# Editing a nanobody against a DUF4160 domain-containing protein

Target, a DUF4160 domain-containing protein from the Terrabacteria group: MPELCRFNGLIIRMFFDDVKRHYKPHVHVIYNKYKATIALDGEVLSGKLPAKEMKRVLAWITLREDELYEAWTKAVRKEDFGKINP

Starting nanobody (numbered sequentially, not by an antibody scheme): QVQLQESGGGLVQAGGSLRLSCVASGRIYSRDVMVWFRQAPGKERKFVAAIVFDAARYAESVKGRFTISRDNAKNTVHLQMNSLKPEDTAVYYCHSEDMRTKAKYWGKGTQVTVSS

Folding the sequences together gives this model.
């Protein structure tokens, strides 16, 4: 699973998932036992995170919006994409 | 406000092709999600295809047969439907999600009927 970023115990990965039918660009987030799928517009598509971690992820998504859309395009095309800063 | 208008539906024999178009009356951006859904009589509306920039995704039932594309200069999204089957019979809806405002828009739909 390609990892985009890791900070404050959060692990953020990007891959498209035909099984879930999440058609919007999104990331997969892991924090301890919690998992969430979050669209790049901030909508929580599935799962949950503790409130503090959710705020951190949403702020990071806003900060790195352009890089995340570029990574999504590459992921859908099955091209390599790099990591994104915290 | 964005208004979406679908066109290109009709009656076609199995194995045939149709090209659907969706024209937006307001500005849509490359990062916005453009989606085709379809709804057969008495069934729930189902995902068909989506595109963001030029990255396209498809429902498994249409992969290899349908192609979604967009023309940003004309605010238009297309769905090329090849090798049509009777089970593709449905009203096809264009859907837009504005990634900045989170506004969601739906067209009125266009009927596609595939006869055996």
């Amino acid at each position: 699973m390609p990892e985009l970023c890791r900070f404050n115990g959060l692990i953020i990965r990007m891959f498209f998932d035909d099984v879930k039918r999440h058609y919007k660009p999104h990331v997969h987030v892991i924090y301890n036992k919690y998992k969430a799928t979050i669209a790049l517009d901030g909508e929580v598509l599935s799962g949950k995170l503790p409130a503090k971690e959710m705020k951190r992820v949403l702020a990071w998504i806003t900060l790195r919006e352009d890089e995340l859309y570029e990574a999504w395009t590459k992921a859908v095309r099955k091209e390599d994409f790099g990591k994104i800063n915290p | 406000q964005v208004q979406l208008q679908e066109s290109g539906g009709g009656l076609v024999q199995a194995g045939g092709s149709l090209r659907l178009s969706c024209v937006a009356s307001g500005r849509i951006y490359s990062r916005d999600v453009m989606v085709w859904f379809r709804q057969a009589p008495g069934k729930e509306r189902k995902f068909v295809a989506a595109i963001v920039f030029d990255a396209a995704r498809y429902a498994e039932s249409v992969k290899g047969r349908f192609t979604i594309s967009r023309d940003n200069a004309k605010n238009t999204v297309h769905l090329q439907m090849n090798s049509l089957k009777p089970e593709d019979t449905a009203v096809y809806y264009c859907h837009s999600e504005d990634m900045r405002t989170k506004a969601k828009y739906w067209g009125k739909g266009t009927q596609v009927t595939v006869s055996s």

All structures and effects on binding described here are computed, not measured.

## Mutant 1

Problem: The binder's Arg31 (CDR1) forms salt bridges with target Glu65 and Asp66 and leans on Tyr69. Its Arg57 (CDR2) touches target Phe16 and hydrogen-bonds to the His22 backbone. What does Arg31Leu + Arg57Gly do to the starting design?

Solution: Predicted affinity decreases sharply, and the mutant cannot be placed reliably. Neither replacement can supply arginine's polar contacts, though their separate costs are unknown.

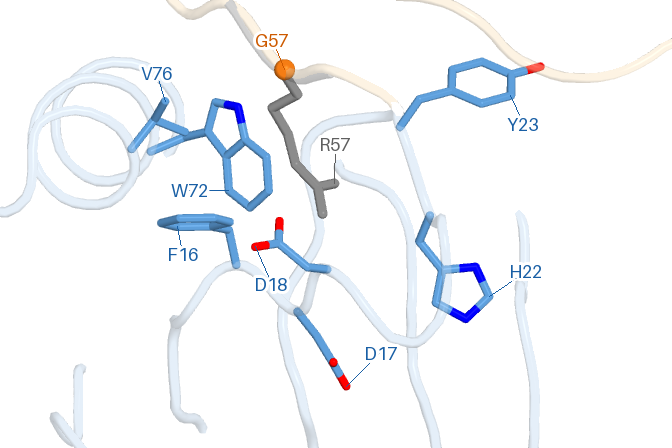
Arg57Gly near target Phe16, His22 and Tyr23, with the old side chain in gray, the new in orange and target residues in blue. Each close-up shows one of several predicted models, with close polar atoms joined by dashes; some don't hold up in repeat predictions, and the text doesn't count them.

## Mutant 2

Problem: What if Arg31Glu alone reverses the binder's charge opposite target Glu65 and Asp66?

Solution: The mutant is expected to be a much weaker binder, with no trustworthy pose. Repulsion between acids probably replaces the salt bridges.

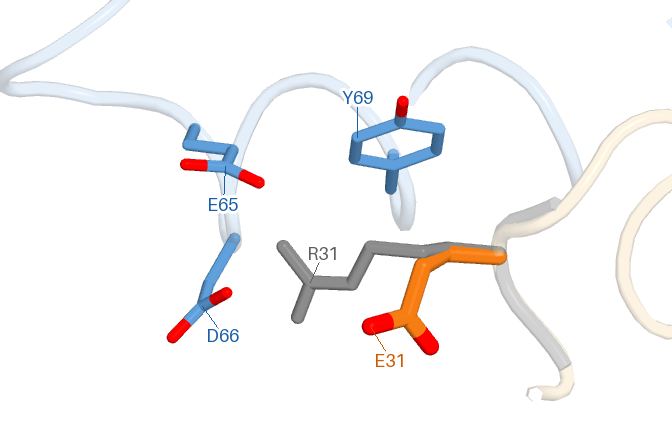
Arg31Glu with target Glu65, Asp66 and Tyr69.

## Mutant 3

Problem: The binder's Ala55 (CDR2) rests against helical target residues Thr73 and Val76. How does Ala55Met fare?

Solution: Predicted binding is reduced, and the pose is uncertain. Methionine is nonpolar too, so the likely difficulty is its length in a spot that fits a methyl group.

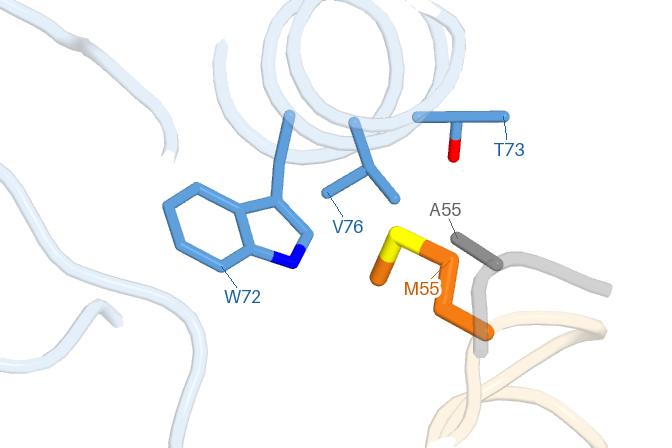
Ala55Met with target Trp72, Thr73 and Val76.

## Mutant 4

Problem: The binder's Arg31 pairs with target Glu65 and Asp66, while its His95 (CDR3) only grazes target Tyr23. What follows from Arg31Asn + His95Val?

Solution: The calculation strongly disfavors the pair and settles on no clear pose. Asparagine is polar but short and uncharged, so lost salt bridges are a plausible cause. The valine's share is unknown.

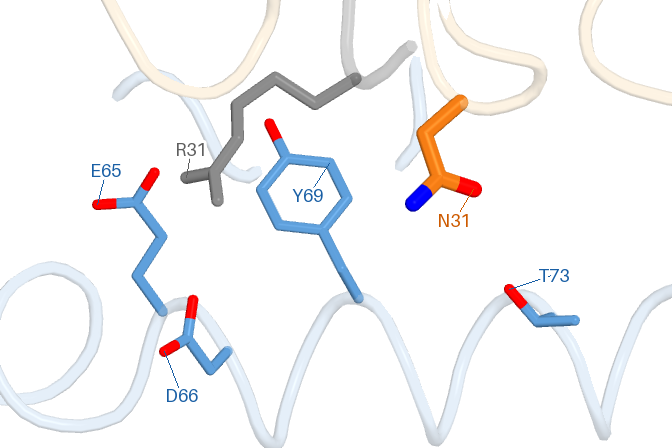
Arg31Asn with target Glu65, Asp66 and Tyr69.

## Mutant 5

Problem: The binder's Phe53 (CDR2) touches target Tyr69, and its Ala55 meets target Thr73 and Val76. Its Glu97 (CDR3) hydrogen-bonds to target Tyr23 and pairs with Lys24, close to acidic Asp41 and Glu43. How does Phe53Glu + Ala55Thr + Glu97Leu compare?

Solution: The combination is predicted to be highly deleterious and gives no dependable pose. It puts charge at a nonpolar contact, enlarges the alanine and removes a salt bridge, any of which could matter.

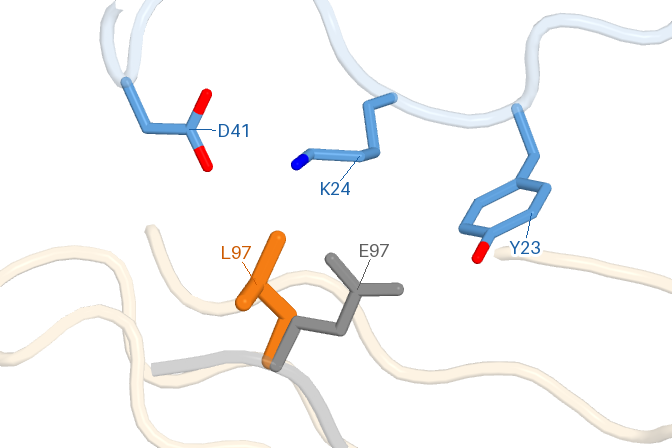
Glu97Leu with target Tyr23, Lys24 and Asp41.

## Mutant 6

Problem: The binder's Val33 (CDR1) and Glu97 both contact target Tyr23 and Lys24 in a loop. What is the effect of Val33Thr + Glu97Asp?

Solution: Predicted affinity increases, and this mutant becomes the current lead. The binder's Thr33 retains both contacts, while Asp97 keeps the salt bridge to target Lys24 but lets go of Tyr23. The binder's Met99 moves from target Lys24 and Asp41 to Glu65 and Tyr69, and its Arg31 fits more closely against target Asp66. This repacking may explain the gain, which cannot be assigned to either edit.

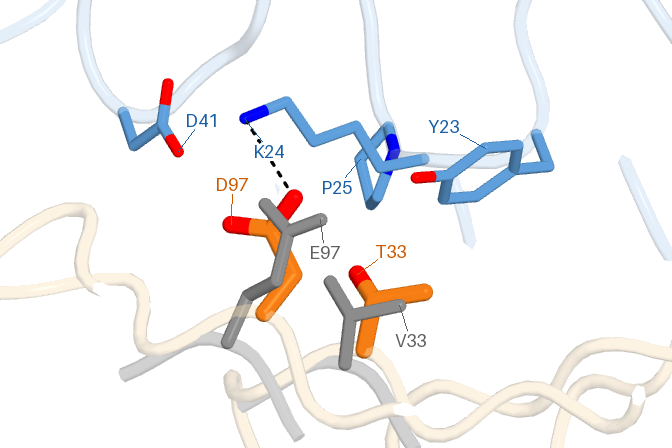
Val33Thr + Glu97Asp with target Tyr23, Lys24, Pro25 and Asp41.

## Mutant 7

Problem: In the current lead, Arg31 still bridges target Glu65 and Asp66, and the binder's Ala56 (CDR2) just brushes target Val76. What does Arg31Asp + Ala56Tyr do?

Solution: Predicted binding is greatly reduced, with no reliable pose. As in mutant 2, an acid would face acids, which could account for the result whatever the tyrosine does.

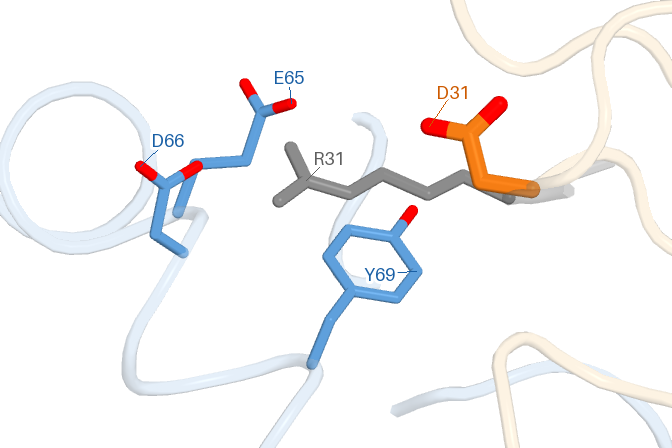
Arg31Asp with target Glu65, Asp66 and Tyr69.

## Mutant 8

Problem: The binder's Lys102 (CDR3) lies against Asp41 in a target loop. Does Lys102Arg, which preserves the charge, make a difference?

Solution: The edit is predicted to be beneficial and joins the current lead. The arginine hydrogen-bonds to the target's Asp41 backbone and extends along Gly42 and Glu43. Its broad guanidinium group probably covers this acidic loop better than lysine's amine. The binder's Arg57 also gains a hydrogen bond to the target's Tyr23 backbone.

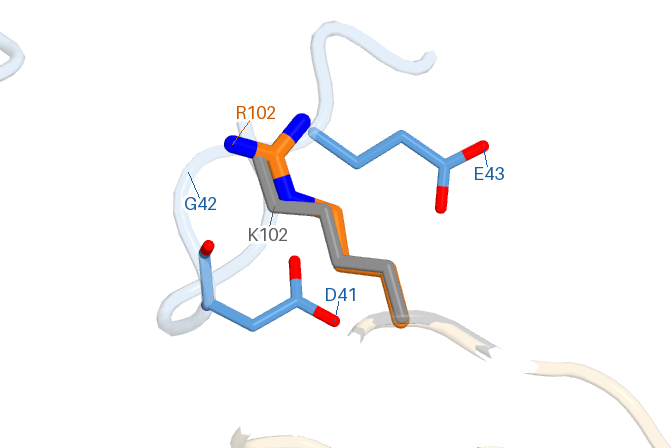
Lys102Arg with target Asp41, Gly42 and Glu43.

## Mutant 9

Problem: The binder's Asp54 (CDR2) pairs with target Arg77, and its Asp97 with target Lys24. Its Arg57 touches target Phe16, Val19, Trp72 and Val76 and bonds to the His22 and Tyr23 backbone. What happens with Asp54Gly + Arg57His + Asp97Phe?

Solution: A far weaker binder is expected, and its placement is unresolved. Removing two salt bridges is a likely cause, although the histidine may contribute.

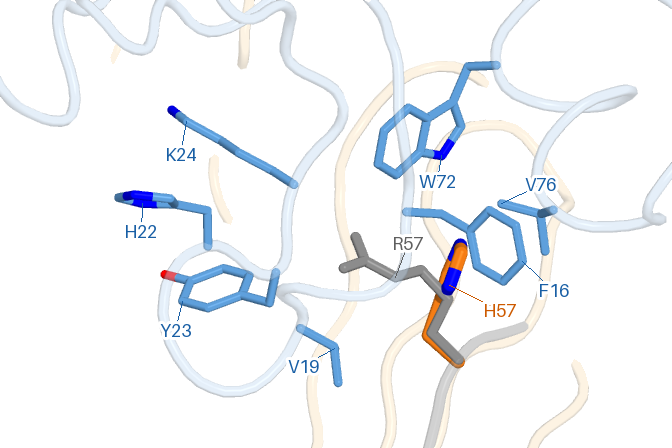
Arg57His with target Phe16, Val19, His22, Tyr23, Trp72 and Val76.

## Mutant 10

Problem: The binder's Tyr29 (CDR1) has no lasting target contact, its Val52 (CDR2) touches target Pro25 and Tyr69, and its Arg102 lines target Asp41 to Glu43. How does Tyr29Asp + Val52Ile + Arg102Lys fare?

Solution: Predicted affinity decreases steeply, and no convincing pose emerges. Restoring lysine presumably gives up the gain of mutant 8, but earlier designs docked with it. Crowding by isoleucine or an altered CDR1 shape may add to the loss.

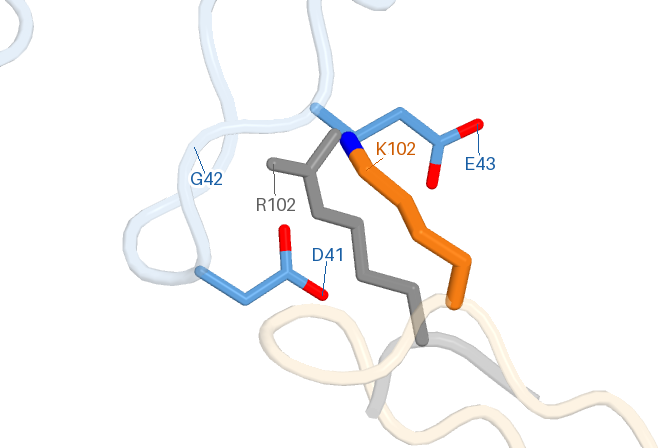
Arg102Lys with target Asp41, Gly42 and Glu43.

## Mutant 11

Problem: The binder's Ala55 sits against target Thr73 and Val76, and its Ala56 skims Val76. What comes of Ala55Lys + Ala56Met?

Solution: The mutant is strongly disfavored by the calculation. The pose shifts: Lys55 meets target Phe16, Met56 finds no steady partner, and the binder's Arg31 loses both salt bridges. The added bulk seems to displace the binder from its position on the helix.

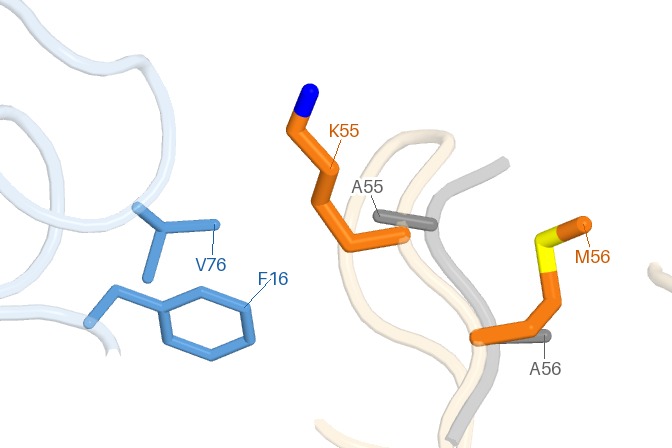
Ala55Lys + Ala56Met with target Phe16 and Val76.

## Mutant 12

Problem: The binder's Phe53 rests on target Tyr69, and its Ala56 hardly reaches target Val76. What does Phe53Leu + Ala56Pro do?

Solution: Predicted binding is improved, and both edits enter the current lead. Leucine keeps the Tyr69 contact, proline stays marginal, and the binder's Arg57 no longer nestles against target Phe16. These contacts do not explain the gain. Proline might stiffen CDR2 in a suitable shape.

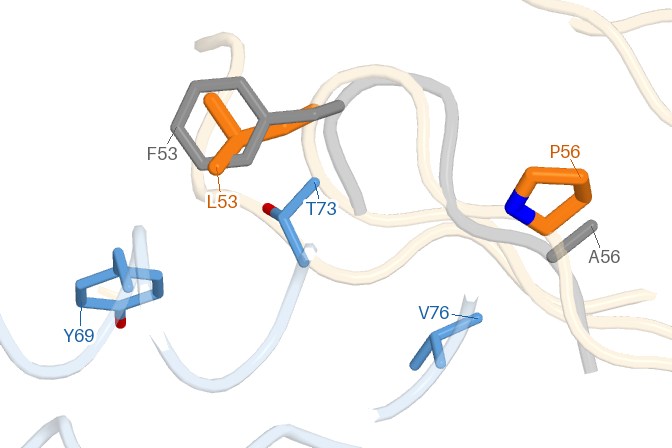
Phe53Leu + Ala56Pro with target Tyr69, Thr73 and Val76.

## Mutant 13

Problem: The binder's Val52 touches target Pro25 and Tyr69. Its Arg57 now bonds to the target's Phe16 backbone and lies against Val19, Trp72 and Val76. How does Val52Leu + Arg57Leu compare?

Solution: The pair is predicted to be very deleterious. Leu52 keeps the valine's partners, while Leu57 touches target Phe16, Val19 and Val76 without a hydrogen bond. The binder's Thr33 loses target Lys24, and its Leu53 loses target Tyr69. The larger residue at 52 may push these neighbors away.

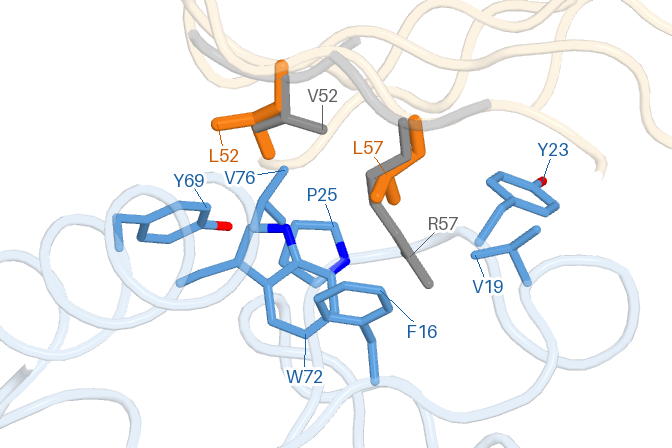
Val52Leu + Arg57Leu with target Pro25, Tyr69, Phe16, Val19 and Val76.

## Mutant 14

Problem: The binder's Val52 and Arg57 start from those same contacts, and its Asp98 (CDR3) sits at the fringe of target Asp41. What about Val52Thr + Arg57Leu + Asp98Asn?

Solution: This mutant is expected to be a stronger binder and becomes the current lead. Thr52 holds target Pro25 and Tyr69, Leu57 settles among target Val19, Tyr23, Trp72 and Val76, and Asn98 remains peripheral. The binder's Phe47, Ala50 and Met99 gain contacts with target Lys20, Tyr23 and Glu65, respectively.

Mutant 13 also carries Leu57, so the difference lies at 52, 98 or both. Threonine is about valine's size and may avoid crowding, while asparagine removes a negative charge near an acidic target loop.

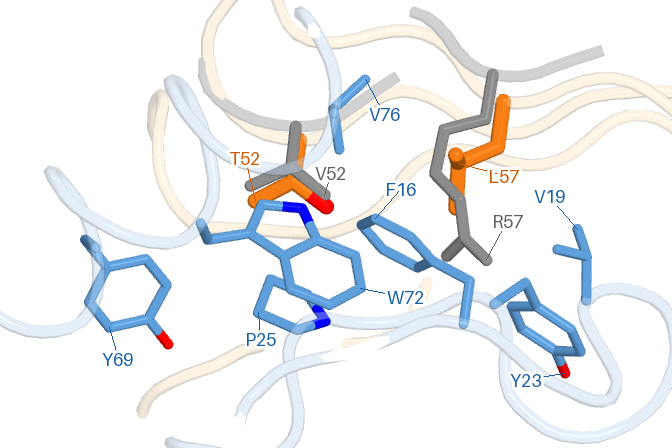
Val52Thr + Arg57Leu with target Pro25, Tyr69, Val19, Tyr23, Trp72 and Val76.

## Mutant 15

Problem: The binder's Arg31 engages target Glu65, Asp66 and Tyr69, and its Val35 (CDR1) touches target Tyr23. What is the effect of Arg31Ser + Val35Ser?

Solution: Predicted affinity decreases greatly. Ser31 has no stable contact and Ser35 only grazes Tyr23. The binder's Thr33 and His95 pick up that tyrosine as its Leu57 loses it. Both serines are probably too short to do their predecessors' work.

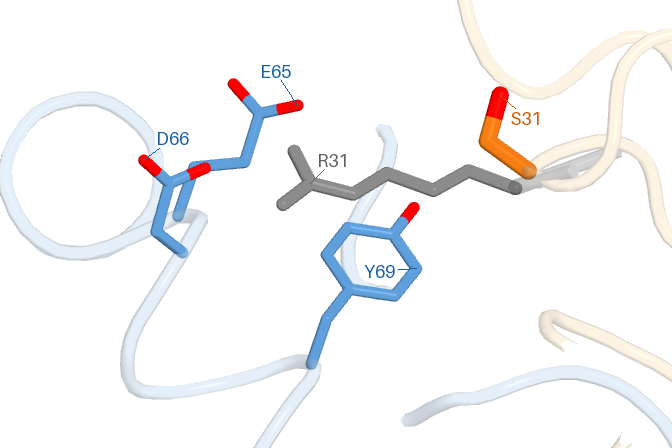
Arg31Ser with target Glu65, Asp66 and Tyr69.

## Mutant 16

Problem: The binder's Thr33, Ala50 (CDR2) and Ala55 touch target Lys24, Tyr23 and Val76, respectively. How does Thr33Ile + Ala50Met + Ala55Lys fare?

Solution: Predicted binding is much reduced. Ile33 spans target Tyr23 to Pro25 and Met50 keeps Tyr23, but Lys55 lands by target Thr73 and the like-charged Arg77. The binder's Thr52 loses target Pro25, and its Phe47 loses target Lys20. Crowding and repulsion plausibly outweigh the added contacts.

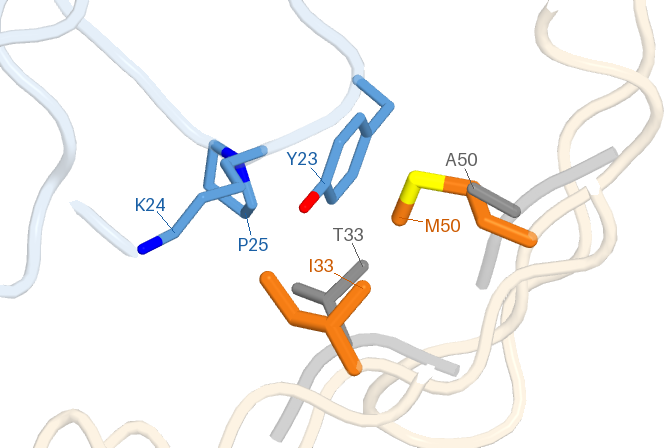
Thr33Ile + Ala50Met with target Tyr23, Lys24 and Pro25.

## Mutant 17

Problem: What does Arg31Ser do by itself, at the binder position facing target Glu65, Asp66 and Tyr69?

Solution: The calculation strongly disfavors it. Serine makes no salt bridge and scarcely reaches Tyr69, and the binder's Met99 trades target Glu65 for Asp41. This edit could account for mutant 15 on its own, and it suggests that merely avoiding a negative charge here is not enough.

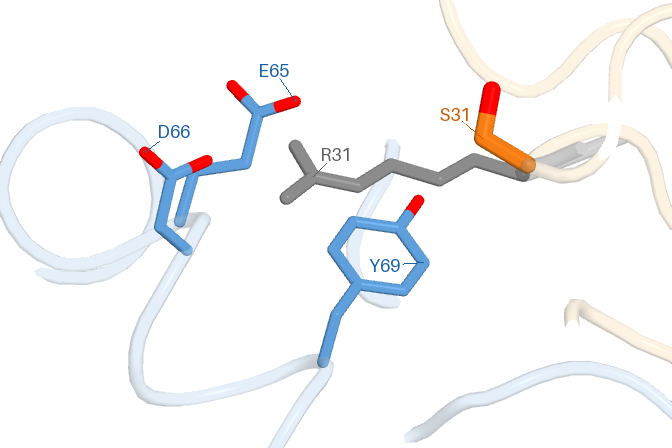
Arg31Ser with target Glu65, Asp66 and Tyr69.

## Mutant 18

Problem: The binder's Ala55 touches target Val76, and its Arg102 bonds to the target's Asp41 backbone while covering Gly42 and Glu43. What follows from Ala55Lys + Arg102Pro?

Solution: A much weaker binder is expected. Lys55 meets target Trp72 and Thr73, again near Arg77, while Pro102 makes no lasting contact. The binder's Phe47 loses target Val19 and Lys20, and its Thr52 swaps target Tyr69 for Trp72. Both charge repulsion and the released loop probably contribute.

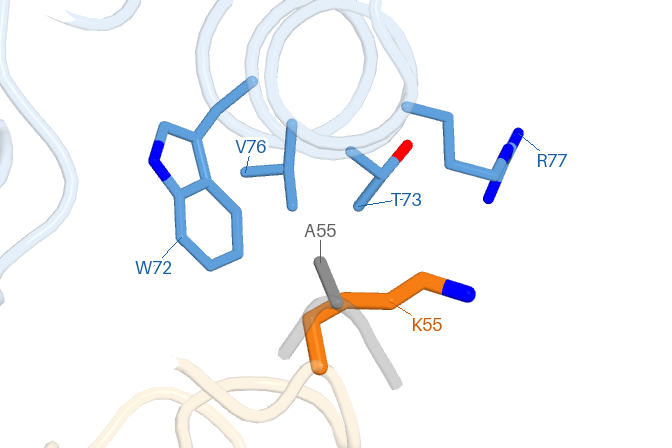
Ala55Lys with target Trp72, Thr73, Val76 and Arg77.

## What the predictions favor

The best design overall is mutant 14, carrying Val33Thr + Val52Thr + Phe53Leu + Ala56Pro + Arg57Leu + Glu97Asp + Asp98Asn + Lys102Arg. Its predicted binding is greatly improved over the start, and its interface is modelled with confidence.

Final sequence: QVQLQESGGGLVQAGGSLRLSCVASGRIYSRDTMVWFRQAPGKERKFVAAITLDAPLYAESVKGRFTISRDNAKNTVHLQMNSLKPEDTAVYYCHSDNMRTRAKYWGKGTQVTVSS

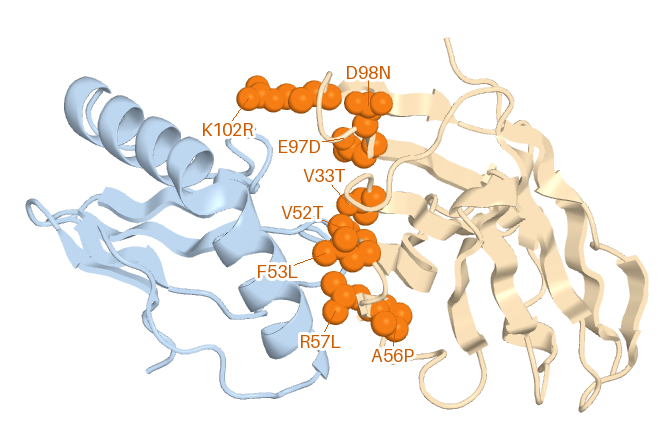
The final complex, with the target in pale blue, the binder in pale orange and side chains that differ from the start as orange spheres.

The clearest preferences are for two binder arginines, each supported by a single edit: Arg31 against target Glu65 and Asp66, and Arg102 along target Asp41 to Glu43. Binder Lys104 adds a salt bridge to target Glu43. The favored designs also keep acids at binder positions 54 and 97, facing target Arg77 and Lys24, though these are only edited in combinations.

Nonpolar contacts center on two target tyrosines. Tyr23 is surrounded by binder Val35, Ala50, Leu57 and the framework's Phe37 and Phe47, while Tyr69 meets binder Arg31, Thr52, Leu53 and Met99. The calculations appear to favor a valine-sized residue at binder position 52 and alanine at 55, with leucine at 57 suitable in the right company.

They argue against acidic or neutral replacements for binder Arg31, removing the binder's acids at 54 and 97, and adding bulk at 52 or 55, particularly a lysine at 55 beside target Arg77.